Biochemist: The target is a transcriptional regulator from Bacteroidota, possibly just one domain of it, and the binder is a nanobody, both numbered sequentially.

Target: MDRHWNTEKLNKYLSRIDGAIMAGKYNLAVKLAHRCLKQYYASFIKLYDVPLEQLQPDNVRYMAITICRYLNSYFRKCGIPYSERRLMFISLVSNVIFIATMNLYDSRDDYLADKAMATYARENVGSIISYMMRYFS

Starting nanobody: QVQLQESGGGLVEAGGSLRLSCLGSGLFSSLSVVGWFRQAPGKEREFVASIGISNGYTNYADSVKGRFTISRDNAKNTVYLQMSSLKPEDTAVYYCAGLKLSESLVWGQGTQVTVSS

How does it sit?

Structural biologist: It lies against a mostly helical surface. In CDR1, Ser32 hydrogen-bonds to the target's Ser15 and Asp18, and Val33 rests on Asp18, Gly19 and Met22. Framework Phe37 and Phe47 also cover Met22. In CDR2, Asn55 bonds to the backbone of target Lys12, Tyr57 lies against Arg16, and Asn59 meets Ala23 and Lys25. CDR3 brings Leu99 against target Asp18. All structures and effects on binding here are computed rather than measured.

Biochemist: What does G35S/L99I do to this parent sequence?

Structural biologist: Predicted affinity falls sharply. In the parent, CDR1's Gly35 grazes target Met22 and Leu99 leans on Asp18. The mutant has no reliable pose, so its contacts are unknown. Either an added side chain at 35 or branching near the backbone at 99 could disturb the fit.

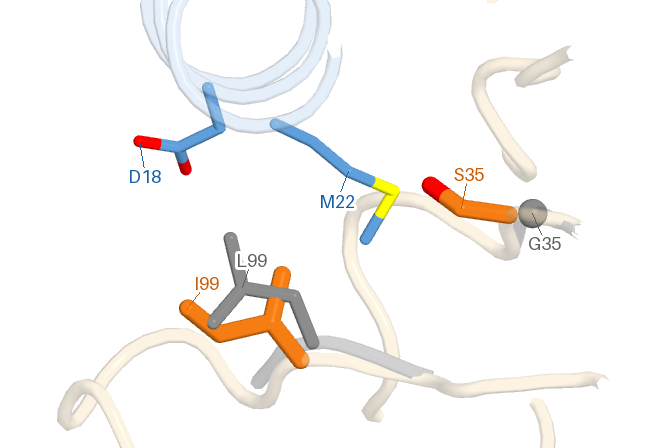
G35S/L99I laid onto the parent's pose near target Asp18 and Met22, with old side chains gray, new ones orange and target residues blue. These views use one predicted model apiece and draw its polar contacts as dashes; the description keeps to bonds found in a majority of the models.

Biochemist: And S54A/N59V, in CDR2?

Structural biologist: That is expected to hurt badly, and no trustworthy pose emerges. Ser54 only brushes target Lys12 and Ser15, whereas Asn59 sits on Ala23 and hydrogen-bonds to Lys25. Valine cannot make that bond and may offer too little in return, though the two effects cannot be separated.

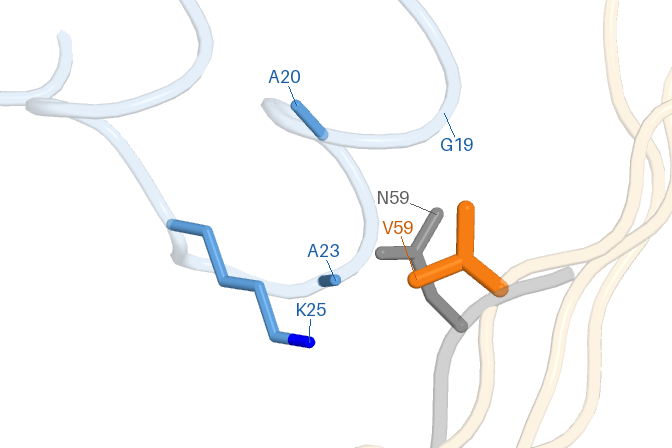
N59V with target Gly19, Ala20, Ala23 and Lys25.

Biochemist: What about S32M/L105G?

Structural biologist: Predicted affinity decreases steeply, with the pose again uncertain. Methionine lacks the hydroxyl Ser32 can offer target Asp18. Glycine removes a CDR3 leucine at the edge of target Met22 and may loosen the loop. Either could be responsible.

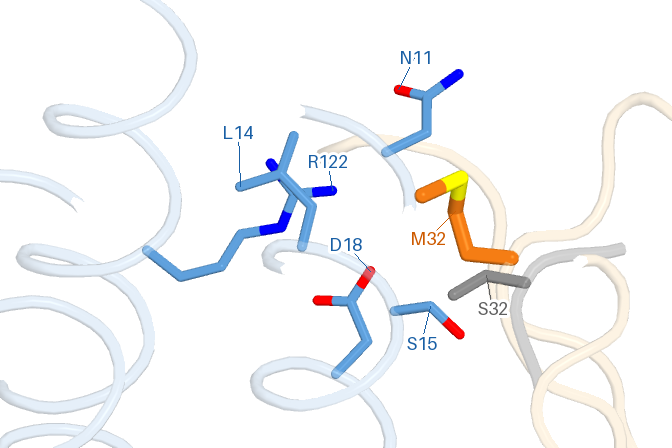
S32M among target Asn11, Leu14, Ser15, Asp18 and Arg122.

Biochemist: How does Y57Q fare?

Structural biologist: There is a large fall in predicted affinity. Tyr57 lies against target Arg16, and an aromatic ring makes a good partner for arginine's flat, charged end. The mutant cannot be placed with confidence, but I infer that flexible glutamine is a poor replacement for that surface.

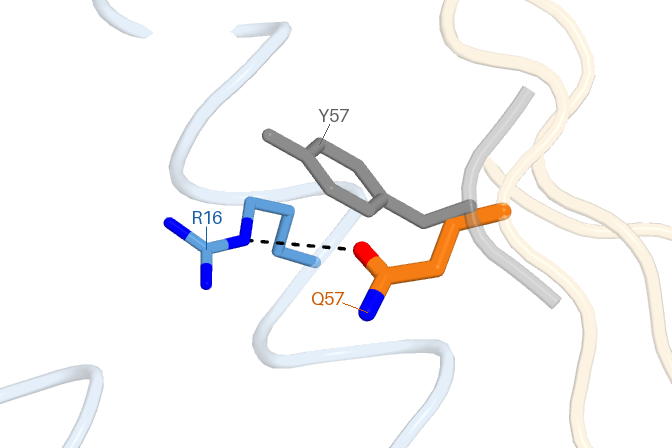
Y57Q beside target Arg16.

Biochemist: And L101T, in CDR3?

Structural biologist: Predicted affinity rises, so this becomes the parent sequence. Leu101 skims target Asn11, Leu14, Asp18 and Arg122, while threonine keeps only a light touch on Arg122. No added contact explains the gain, though a smaller, polar residue may suit this largely polar patch.

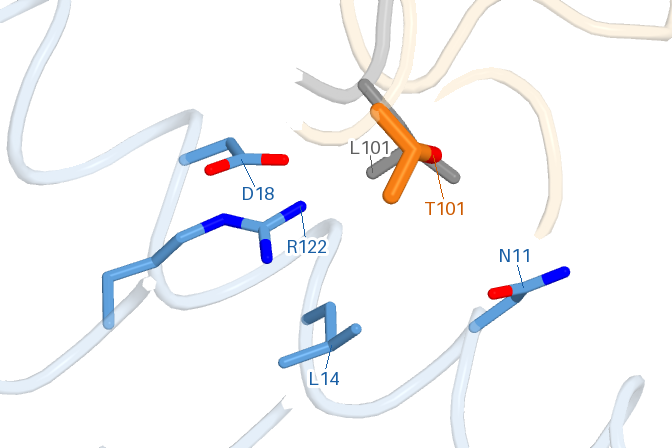
L101T near target Asn11, Leu14, Asp18 and Arg122.

Biochemist: What happens with V33M?

Structural biologist: It is expected to hurt severely. Val33 fits against target Asp18, Gly19 and Met22, in the middle of the interface, and the mutant yields no dependable pose. Perhaps the longer methionine cannot be accommodated with this parent's surrounding residues.

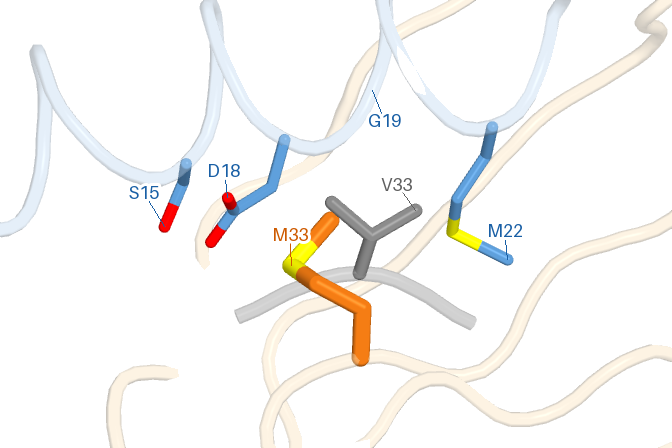
V33M facing target Ser15, Asp18, Gly19 and Met22.

Biochemist: And E103F?

Structural biologist: Predicted affinity decreases. Glu103, in CDR3, has no lasting target contact, whereas phenylalanine lies against target Ile21, Thr119, Arg122 and Glu123, and its backbone bonds to Lys115. Binder Leu105 also settles on Met22, but Asn59 loses its packing against Ala23. Gaining ground on one side may cost the fit on the other.

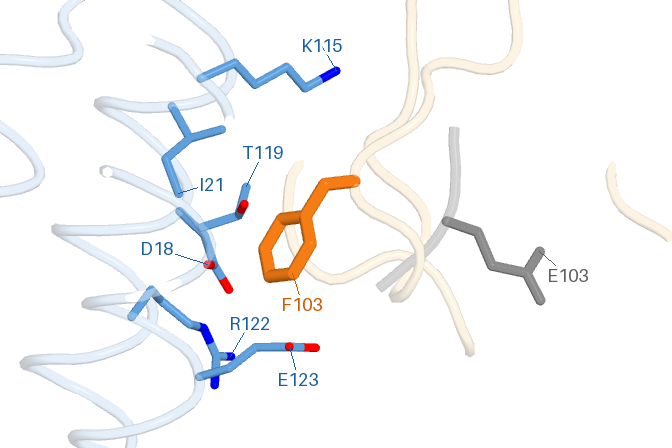
E103F, with the old binder laid onto the new pose, near target Ile21, Lys115, Thr119, Arg122 and Glu123.

Biochemist: What comes of S32H/G35V?

Structural biologist: Predicted affinity falls a long way, leaving no credible pose. Histidine replaces the serine that bonds to target Ser15 and Asp18, and valine adds bulk near Met22. Both mutants that replace Gly35 fare badly, which suggests tight space, but each carries a second substitution.

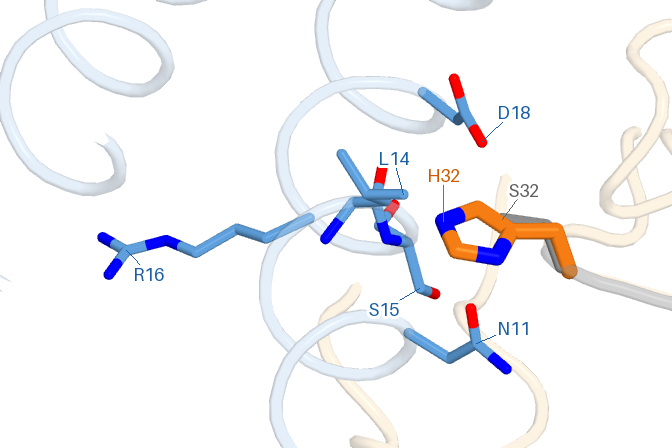
S32H laid onto the parent's pose near target Asn11, Leu14, Ser15, Arg16 and Asp18.

Biochemist: How about N59F?

Structural biologist: This is expected to help, and it is carried forward. Asparagine's hydrogen bond to target Lys25 goes, but the ring spreads across Gly19, Ala20, Ala23, Lys25 and Leu28. Glycine and alanines leave an open, nonpolar face on the helix, which phenylalanine can probably cover where the shorter valine could not. Meanwhile, binder Glu103 now sits near the like-charged target Glu123.

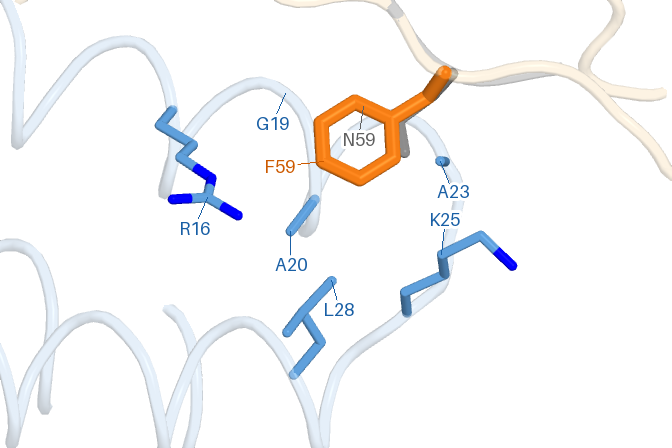
N59F over target Gly19, Ala20, Ala23, Lys25 and Leu28.

Biochemist: What does T101P/E103F/S104D do?

Structural biologist: It lowers predicted affinity, so the N59F parent stays. Proline loses Thr101's slight contact with target Arg122, and neither serine nor aspartate at 104 engages the target steadily. Phe103 removes the like-charge pairing with Glu123 and rests on Arg122 and Glu123, without its earlier reach to Ile21. The contacts do not clearly explain the loss.

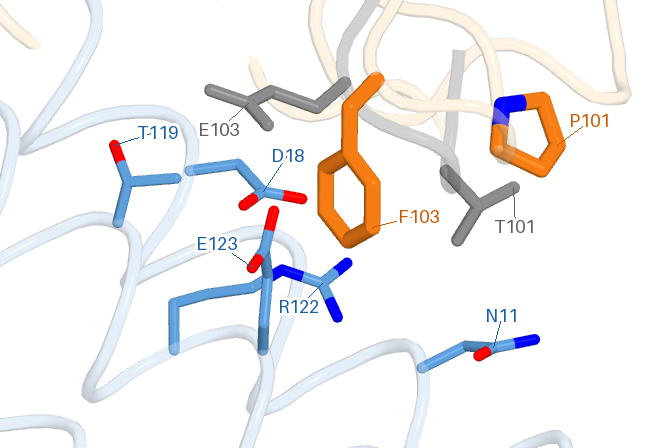
T101P and E103F near target Asn11, Asp18, Thr119, Arg122 and Glu123.

Biochemist: And V33M/G52S/E103F?

Structural biologist: Predicted affinity increases, giving a new parent sequence. Met33 covers target Asp18, Gly19 and Met22, as valine did. In CDR2, Ser52 hydrogen-bonds to Ser15, which glycine only grazed. Phe103 trades the repulsion from Glu123 for packing on Ile21, Thr119, Arg122 and Glu123, plus a backbone bond to Lys115.

The neighbors shift too. Binder Ser32 loses its bonds to target Ser15 and Asp18, Asn55 switches from the Lys12 backbone to the Asn11 backbone and Ser15, and Tyr57 gains contact with Ser15. V33M and E103F were each unfavorable alone, so context seems to matter. Ser52 or the inherited Phe59 may support an adjusted fit, but no single substitution can take the credit.

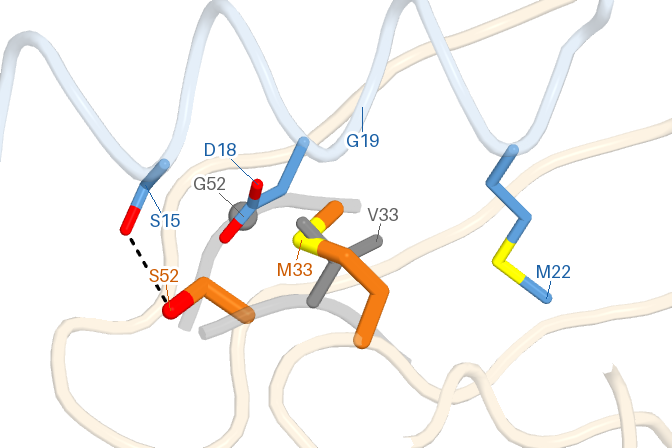
V33M and G52S against target Ser15, Asp18, Gly19 and Met22.

Biochemist: What about T101P on its own?

Structural biologist: Predicted affinity is essentially unchanged, and the parent stays. Thr101 now only brushes target Glu123, and proline makes no persistent contact, so there seems little to lose.

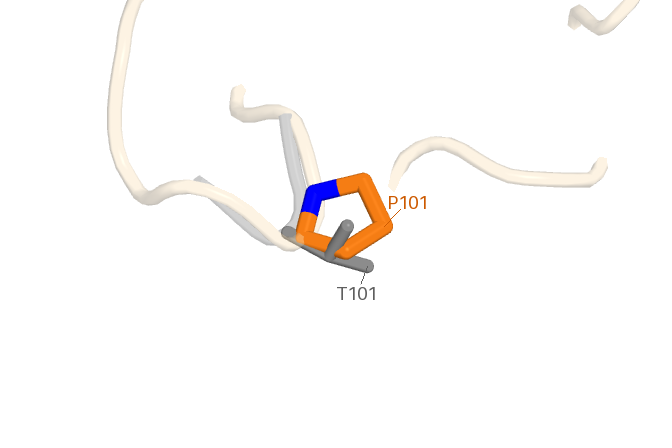
T101P, with no target residue close enough to be drawn.

Biochemist: And S104D alone?

Structural biologist: It makes no appreciable predicted difference and is not kept. Serine and aspartate both just graze target Lys115, and no salt bridge forms despite the opposite charges.

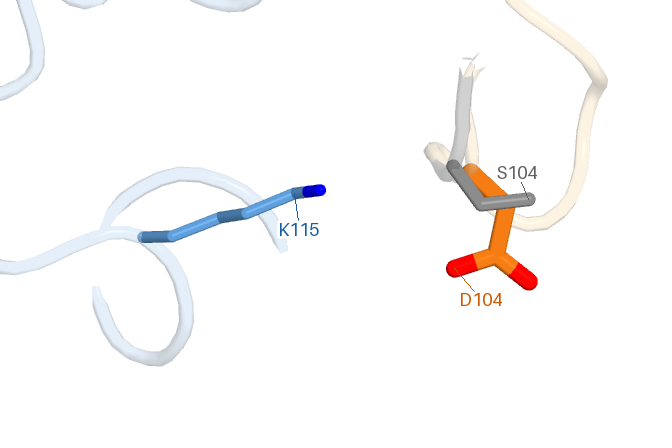
S104D near target Lys115.

Biochemist: And together, as T101P/S104D?

Structural biologist: Predicted affinity holds level, so the parent is retained. Pro101 stays clear of the target and Asp104 remains at the fringe of Lys115. This hints that Phe103 was the costly part of T101P/E103F/S104D, although that mutant had a different parent.

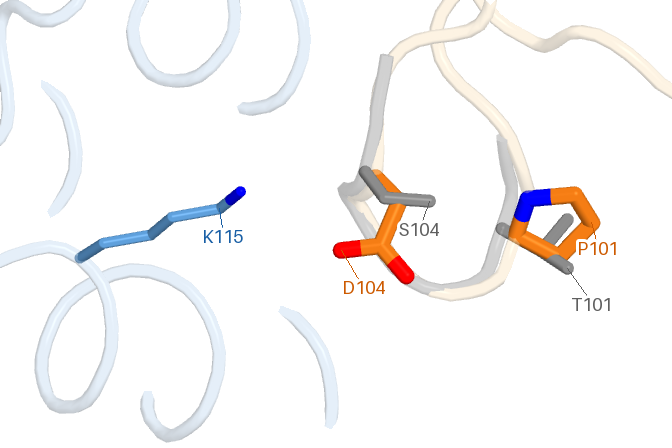
T101P/S104D near target Lys115.

Biochemist: What does K100T do?

Structural biologist: It is expected neither to help nor to hurt, and is left behind. Neither lysine nor threonine at this CDR3 position holds on to the target. Binder Ser32 regains its hydrogen bond to target Asp18, without evident benefit.

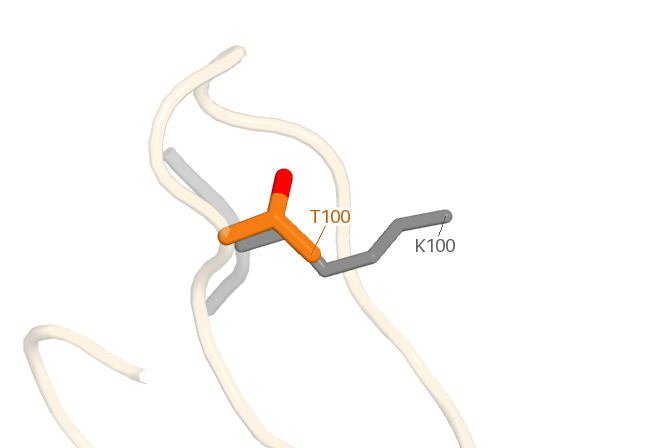
K100T, with no target residue near enough to be drawn.

Biochemist: And S32R/F103W?

Structural biologist: Predicted affinity rises, and both substitutions are kept. Where Ser32 hardly reaches target Asp18, arginine lies against it and forms a salt bridge, albeit near the like-charged Arg122. Arginine has a full positive charge, which the methionine and usually neutral histidine tried earlier lack. Trp103 keeps phenylalanine's contacts, extends to Asp18 and hydrogen-bonds to Glu123, presumably through its ring NH. Both look useful, but neither is tested alone.

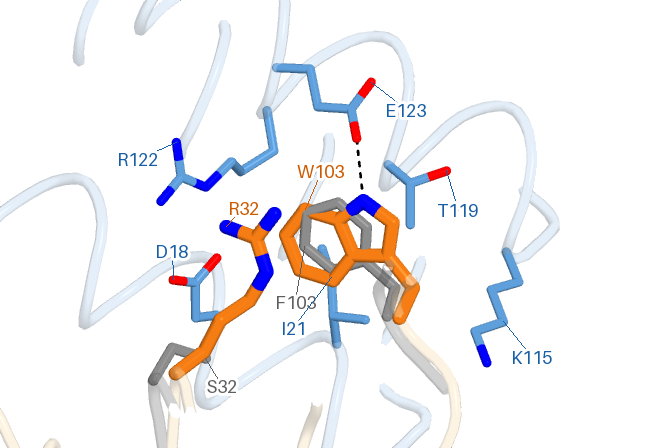
S32R/F103W among target Asp18, Ile21, Lys115, Thr119, Arg122 and Glu123.

Biochemist: Which design is best overall?

Structural biologist: That mutant, which carries S32R/V33M/G52S/N59F/L101T/E103W relative to the start. Its predicted affinity is far higher, and its interface is modelled with confidence.

Final nanobody: QVQLQESGGGLVEAGGSLRLSCLGSGLFSSLRMVGWFRQAPGKEREFVASISISNGYTFYADSVKGRFTISRDNAKNTVYLQMSSLKPEDTAVYYCAGLKTSWSLVWGQGTQVTVSS

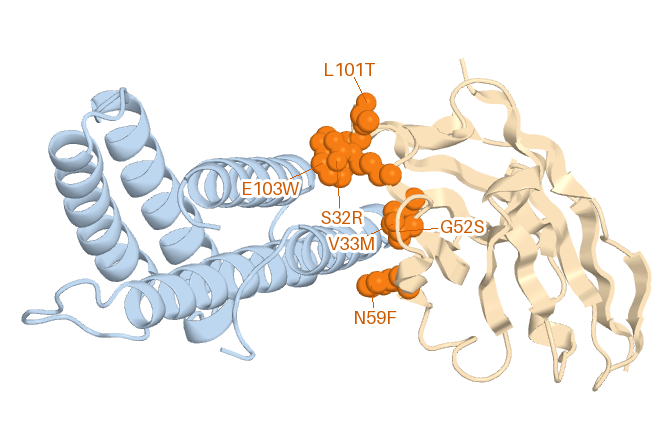
The whole final complex, with the target pale blue, the binder pale orange and side chains that differ from the start as orange spheres.

Biochemist: So what does this target want from a binder?

Structural biologist: The predictions favor nonpolar cover around target Met22, supplied by binder Met33, Phe37, Phe47, Leu99 and Leu105. They favor aromatic rings alongside it: tyrosine at binder position 57 against target Arg16, and phenylalanine at 59 over the Gly19, Ala20, Ala23 and Leu28 patch. The best combination adds tryptophan at 103, between target Ile21 and the helix bearing Thr119 and Glu123. Its polar anchors are Arg32, facing target Asp18, and Ser52 and Asn55, bonding to Ser15.

At binder position 101, threonine is preferred to leucine, while the substitutions tried at 100 and 104 matter little in the later parent. The predictions argue against giving up the ring at 57 and, less certainly, against replacing Gly35. They also warn against introducing Met33 or Phe103 in isolation, since those larger side chains appear in an improved design only with other changes around them.